# Fitting a minibinder to a halobacterial dehydrogenase

The surface this binder covers is a broad patch of helices and strands, with greasy side chains bordered by charged ones. It belongs to a D-isomer specific 2-hydroxyacid dehydrogenase NAD-binding domain-containing protein from Halobacteria.

Target: MRRSGSWERFTGGELAGKTLGIVGLGEIGRRTATFADVIGMDVLGTKRDTDVEIPGVDRIHPPDELESVLVESDYLLVACPLTEETRGLIGRIELGVLPDQAVLLNVARGEVVEQDALVSALQWGVIRGAALDVFAQEPLPTDSPLWDLSNVLLTPHNAGASPQLPDRTAEIFADNYELYAAGDLDALRNRVL

Starting binder, 63 residues in three helices: MKKIFFDLAFILIFLIKEYKDGKRPSLETVLEEIDKRYAGYDPEEVEELKRFVKIFYEVFYPN

In silico complex, binder last:
Amino acid sequence: MRRSGSWERFTGGELAGKTLGIVGLGEIGRRTATFADVIGMDVLGTKRDTDVEIPGVDRIHPPDELESVLVESDYLLVACPLTEETRGLIGRIELGVLPDQAVLLNVARGEVVEQDALVSALQWGVIRGAALDVFAQEPLPTDSPLWDLSNVLLTPHNAGASPQLPDRTAEIFADNYELYAAGDLDALRNRVL
Amino acid sequence: MKKIFFDLAFILIFLIKEYKDGKRPSLETVLEEIDKRYAGYDPEEVEELKRFVKIFYEVFYPN
Repeated sequence: MRRSGSWERFTGGELAGKTLGIVGLGEIGRRTATFADVIGMDVLGTKRDTDVEIPGVDRIHPPDELESVLVESDYLLVACPLTEETRGLIGRIELGVLPDQAVLLNVARGEVVEQDALVSALQWGVIRGAALDVFAQEPLPTDSPLWDLSNVLLTPHNAGASPQLPDRTAEIFADNYELYAAGDLDALRNRVL
Repeated sequence: MKKIFFDLAFILIFLIKEYKDGKRPSLETVLEEIDKRYAGYDPEEVEELKRFVKIFYEVFYPN
């Protein structure tokens, strides 16, 4: 039986029991874990020191057990810094370990994900989709295949230094959400220009 | 009434980007824009979206 209250009617009900894998449990990773836990998701993450407990994270794996996180992830958040160890961390093999319904979110640095491998995975349905704030080359070149993929949400990494009016940000969020709800995913990639 | 359907990826990517950029539109402004843009949608779905955003703000902007 569904629990009464806001949580049972929130679309997070479809997210309840889904798994969020987090690569990098720094500030953004930990806050996102708390958020995901509050909305009823299971959370896995990677961190070098696995002897800590982090609120909202069900299991912490060392980096060399990344595939244990990937294989269970309905959503994968890439939130780790770019280092020699994390450059290309998510490549063709790692994308193939993800479930085919998975969505990859990259909010870290574009070079953590091998972009050609990501494009191929999205084209062939190896994963369901991606939401990208960062790219291997920024700004994203106009000839990038990412512009043409219907299963990709793009935000501007360099949305310009236009005035930072509070309502403008809220307008962008609401506009993109309305297009997503209407199923017009192709229109979303141009909202920031 | 139209129904609002959304995915975790859509909500998180835009809100985390604003957090990363040091932008903090007031919660009230975001909620007002949601009310304005979705006036014809199912009110229960609109309130669920607003609760999702409220939770994000509490977690990412404590105090």

The structures here are computed rather than measured, so every effect on binding is a prediction. Each mutant is built on the baseline, the best binder so far, and its mutations carry forward only if it becomes the new baseline.

## E45D/L49F/F52P

Tighter or looser binding after E45D/L49F/F52P?

Prediction: Much looser. Binder L49 originally touches target Y177, and binder F52 meets target F10, F35 and I39. The mutant cannot be placed reliably. Proline may disrupt the third helix, though the mutations are not tested separately.

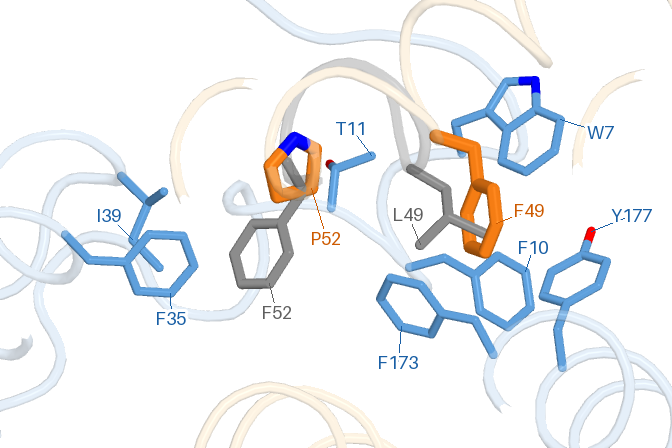
L49F/F52P near target F10, F35, I39 and Y177, with old side chains gray, new ones orange and target residues blue. Each close-up shows one of several predicted models, with close polar atoms joined by dashes; the text counts only contacts that most of the models share.

## F6L/D21E

How does F6L/D21E compare with the baseline in affinity?

Prediction: It outperforms the baseline and replaces it. Binder position 6 loses a backbone hydrogen bond to target Y177, and neither new side chain makes a lasting contact. Binder L12 picks up target T32, but the contacts don't really explain the gain.

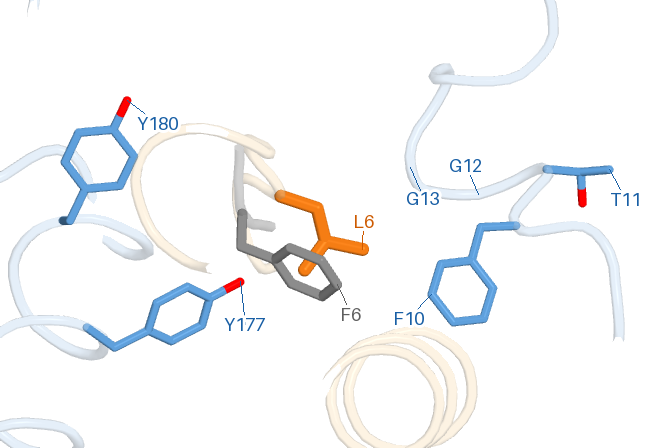
F6L beside target F10, Y177 and Y180.

## F14W/Y19F

If the baseline acquires F14W/Y19F, which way does binding move?

Prediction: Sharply downward. Binder F14 touches target L153, T155, F173 and N176, while tryptophan keeps only F173 as the binder shifts. Without its hydroxyl, binder residue 19 still lies against target E27 and R31 but no longer hydrogen-bonds to them. Either loss could matter.

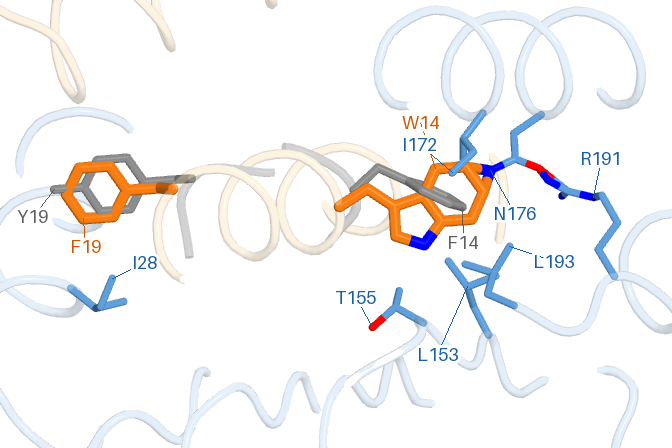
F14W/Y19F with target I28, L153, T155 and N176.

## F10M/L12M/K23I

Does F10M/L12M/K23I tighten or loosen binding?

Prediction: Neither, really, so the baseline stays. Binder M10 keeps target L153 and adds T155, giving up N176, Y177 and Y180. Binder M12 retains only target F35, and I23 loses lysine's hydrogen bond to the target S162 backbone. New contacts from binder I11 and I13 may compensate.

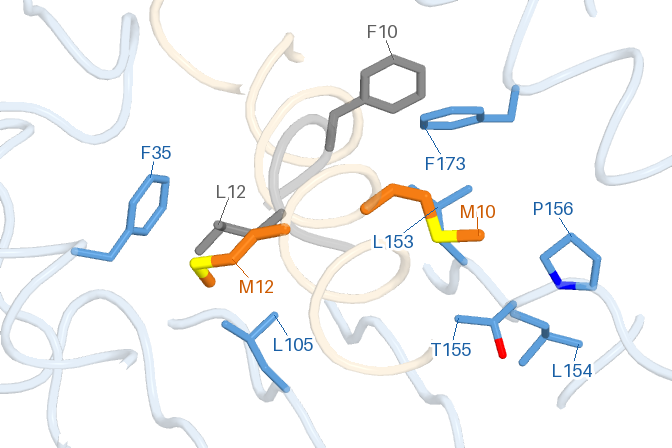
F10M/L12M near target F35, L105, L153 and T155.

## E18S/I55M

Where does E18S/I55M stand against the baseline?

Prediction: It falls far short. Binder E18 rests against target T169, which the shorter serine only grazes. Methionine at binder position 55 keeps target F35 and V38 and adds I39. These modest changes leave so large a drop unexplained.

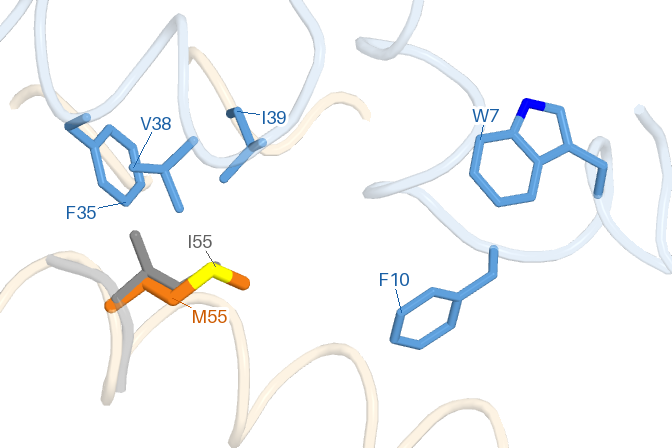
I55M beside target F35, V38 and I39.

## F10G/K23I/F52L

Suppose the baseline takes on F10G/K23I/F52L: where does binding go?

Prediction: Upward, and this becomes the baseline. Binder F10 touches target L153, N176, Y177 and Y180, whereas glycine only brushes L153 and F173. Binder residue 23 trades its hydrogen bond for contact with target L165, and residue 52 moves from target L15 to I39. Removing bulk may let the helices settle differently.

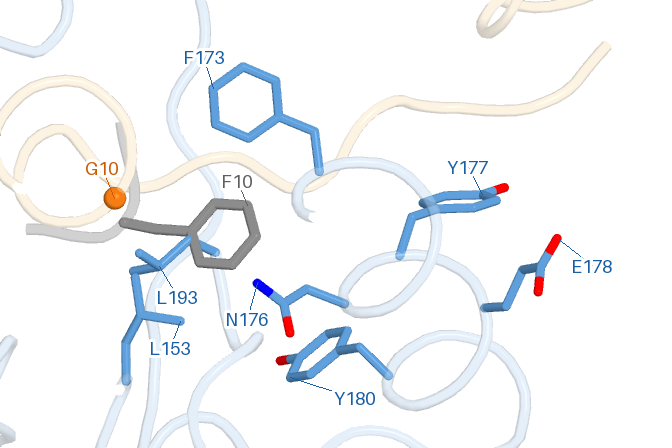
F10G near target L153, F173, N176 and Y177.

## L8Y/F56M

Tighter or looser with L8Y/F56M?

Prediction: Much looser. Binder L8 sits among target L15, F35, M41 and Y75. Tyrosine keeps L15 but turns toward target T11 and hydrogen-bonds to the G12 backbone, perhaps because it is too large for the original spot. Binder residue 56 still touches target F35.

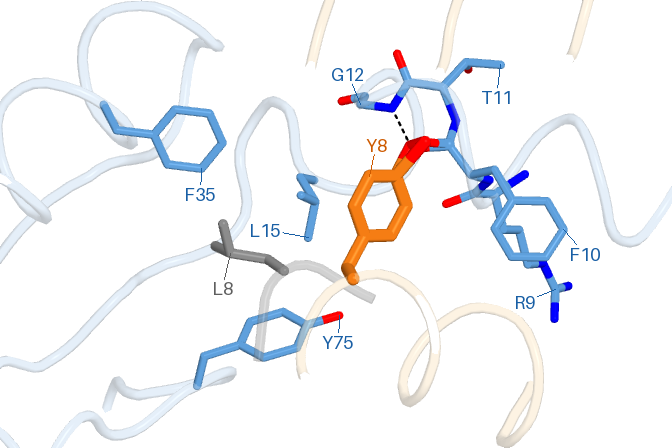
L8Y with target T11, G12, L15 and F35.

## L49Y/F60D

How does the affinity of L49Y/F60D compare?

Prediction: It trails the baseline badly. Binder L49 contacts target F173, and binder F60 covers target R31 and T32. Neither replacement holds a contact, and the binder shifts. Aspartate could in principle pair with arginine, but no such salt bridge appears.

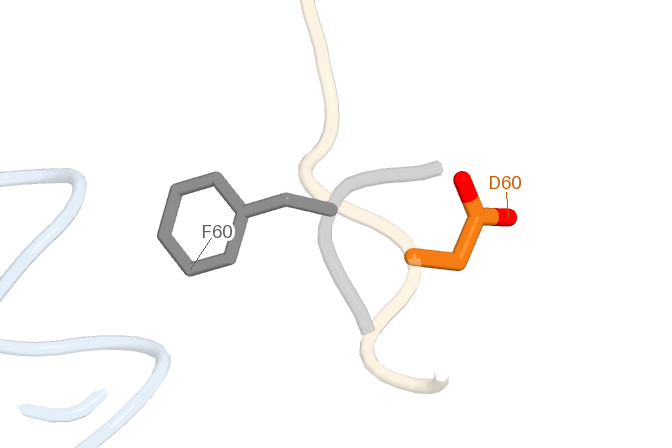
F60D, with the old binder laid onto the new pose and no target residue close enough to draw.

## K3D/F14W/Y19F

Which direction would K3D/F14W/Y19F push binding?

Prediction: Downward. Binder position 3 escapes the like charge of target R9 and pairs with target R128, but binder D7 loses its own salt bridge there. Binder residue 14 leaves target I172 for P163 through P166, and residue 19 again loses its hydrogen bonds. F14W/Y19F recurs without isolating either mutation.

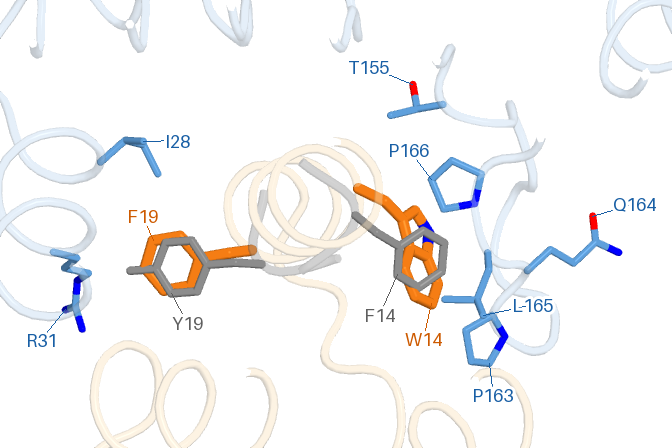
K3D/F14W/Y19F at positions 14 and 19, with target I28, R31 and P163 through P166.

## L12F/E33L

Does L12F/E33L make for a tighter or looser grip?

Prediction: Far looser. Binder residue 12 keeps target F35 and L105 and adds T32. Binder residue 33 swaps a repulsion with target D167 for contacts with A170 and E171. Both look helpful, yet the binder shifts and its L8 loses target F35, possibly through crowding by the new ring.

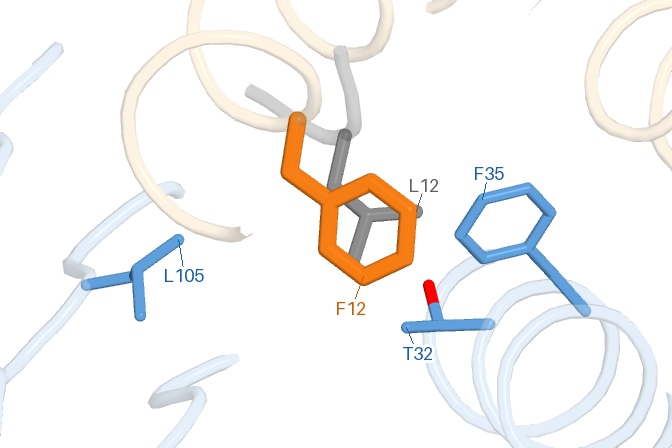
L12F among target T32, F35 and L105.

## F5Y/L12M

How does F5Y/L12M measure up to the baseline?

Prediction: It binds better and becomes the baseline. Binder residue 5 leaves target W7 and Y177 for E14 and L15, hydrogen-bonding to the E14 backbone and, through its own backbone, to target Y75. Methionine keeps leucine's partners, target F35 and L105. Binder M1, K2 and L6 gain contacts too, so a reseated N-terminus may explain the improvement.

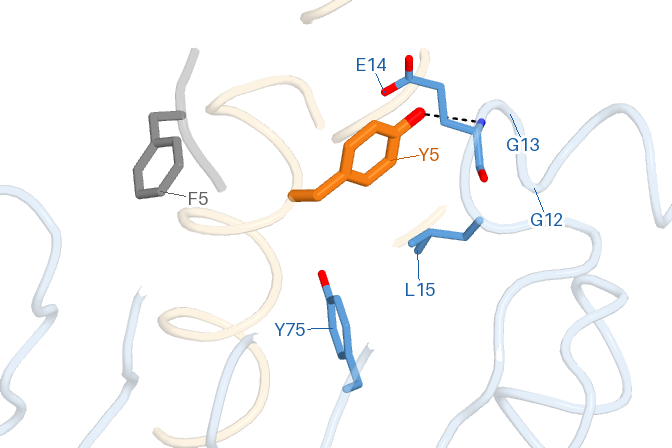
F5Y near target E14, L15 and Y75, with the old binder laid onto the new pose.

## R37D/P62E

If the baseline gains R37D/P62E, where does binding head?

Prediction: Downward. Binder R37 lies along target F173 and hydrogen-bonds to its backbone. Aspartate is short, lacks arginine's donor groups and loses both interactions. Binder P62 only skims target R31, and glutamate finds no steady partner.

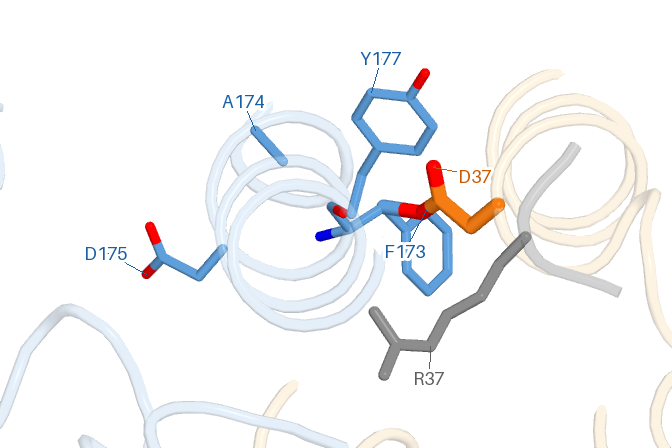
R37D beside target F173, A174 and D175.

## L6V/K20Y

Tighter or looser after L6V/K20Y?

Prediction: Much looser. Binder L6 now nestles among target V103, G129, N151 and L153, and the shorter valine loses them all. Binder residue 20 keeps target I28 but loses its hydrogen bond to the V107 backbone. Several N-terminal contacts also disappear as the binder shifts.

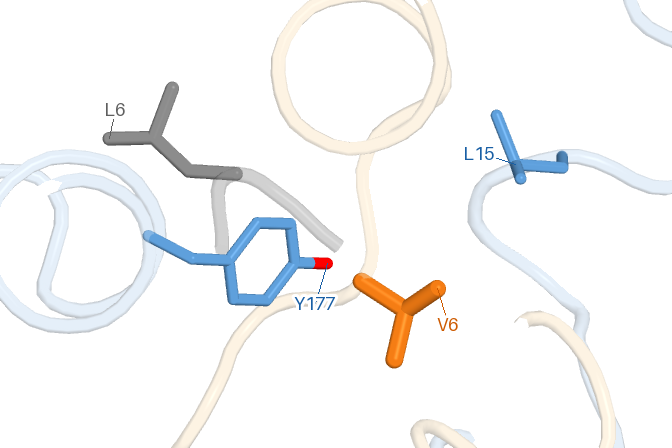
L6V near target L15 and Y177, with the old binder laid onto the new pose.

## Y5F/K17R

How does Y5F/K17R compare in affinity?

Prediction: It falls short of the baseline. Binder F5 touches target L15, Y75 and V103 but lacks tyrosine's hydrogen bonds, and binder M1, K2 and L6 lose contacts. Arginine at binder position 17 adds a salt bridge to target D133 and a hydrogen bond to H157, apparently without making up the difference.

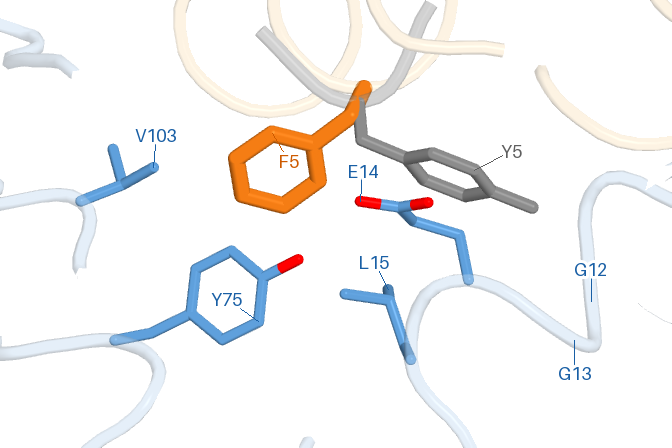
Y5F with target E14, L15, Y75 and V103.

## L8P/F56N

Which way would L8P/F56N move binding?

Prediction: Steeply downward. In the baseline, binder L8 lightly brushes target L15, F35 and Y75, while binder F56 meets target F35. The mutant has no dependable placement. Proline could break the first helix, and asparagine is a poor substitute for an aromatic ring.

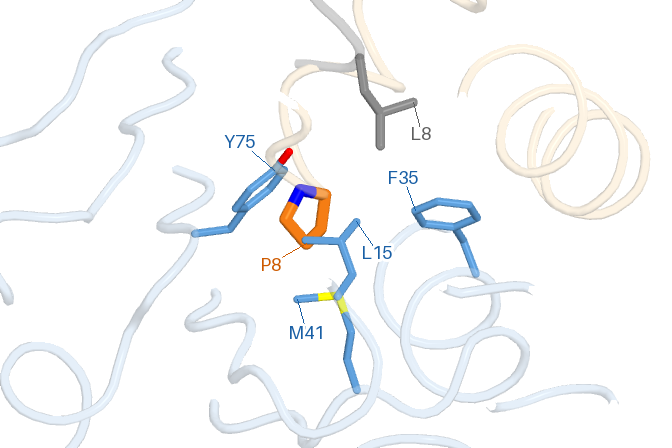
L8P near target L15, F35, M41 and Y75, with the mutant laid onto the earlier design's pose.

## What this target wants

The best design carries F5Y/F6L/F10G/L12M/D21E/K23I/F52L. It is predicted to bind far better than the start, with a confidently modeled interface.

Final binder: MKKIYLDLAGIMIFLIKEYKEGIRPSLETVLEEIDKRYAGYDPEEVEELKRLVKIFYEVFYPN

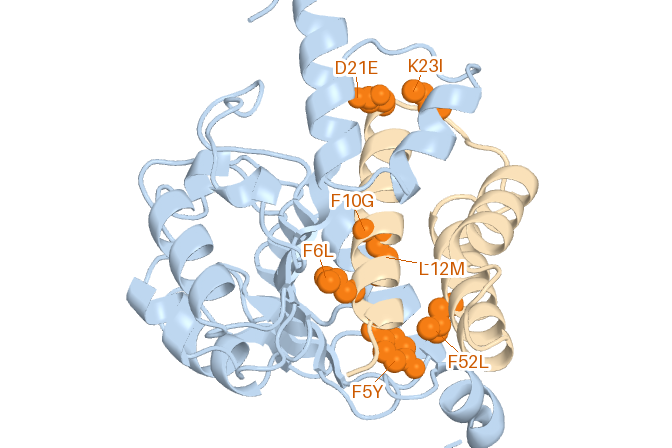
The final complex, with the target pale blue, the binder pale orange and side chains that differ from the start as orange spheres.

The predictions favor a nonpolar center, though mutations always come in groups and individual credit is uncertain. On the binder's first helix, L6, M12, I13 and I16 cover target V103, L105, V107 and I28, while F14 meets target I172. On the third, L52, I55, F56 and V59 gather around target F35 and I39, with F60 against R31. Binder position 10 can do without a side chain.

Around that center, the models favor hydrogen bonds from binder Y5 to the target E14 backbone, Y19 to target E27 and R31, K20 to the target V107 backbone, and R37 to the target F173 backbone. Binder E18 and E21 pair with target R168.

The predictions argue against helical prolines, larger rings at binder positions 8, 12 and 14, a shorter side chain at 6, loss of the hydroxyls at 5 and 19, and aspartate at 37 or 60.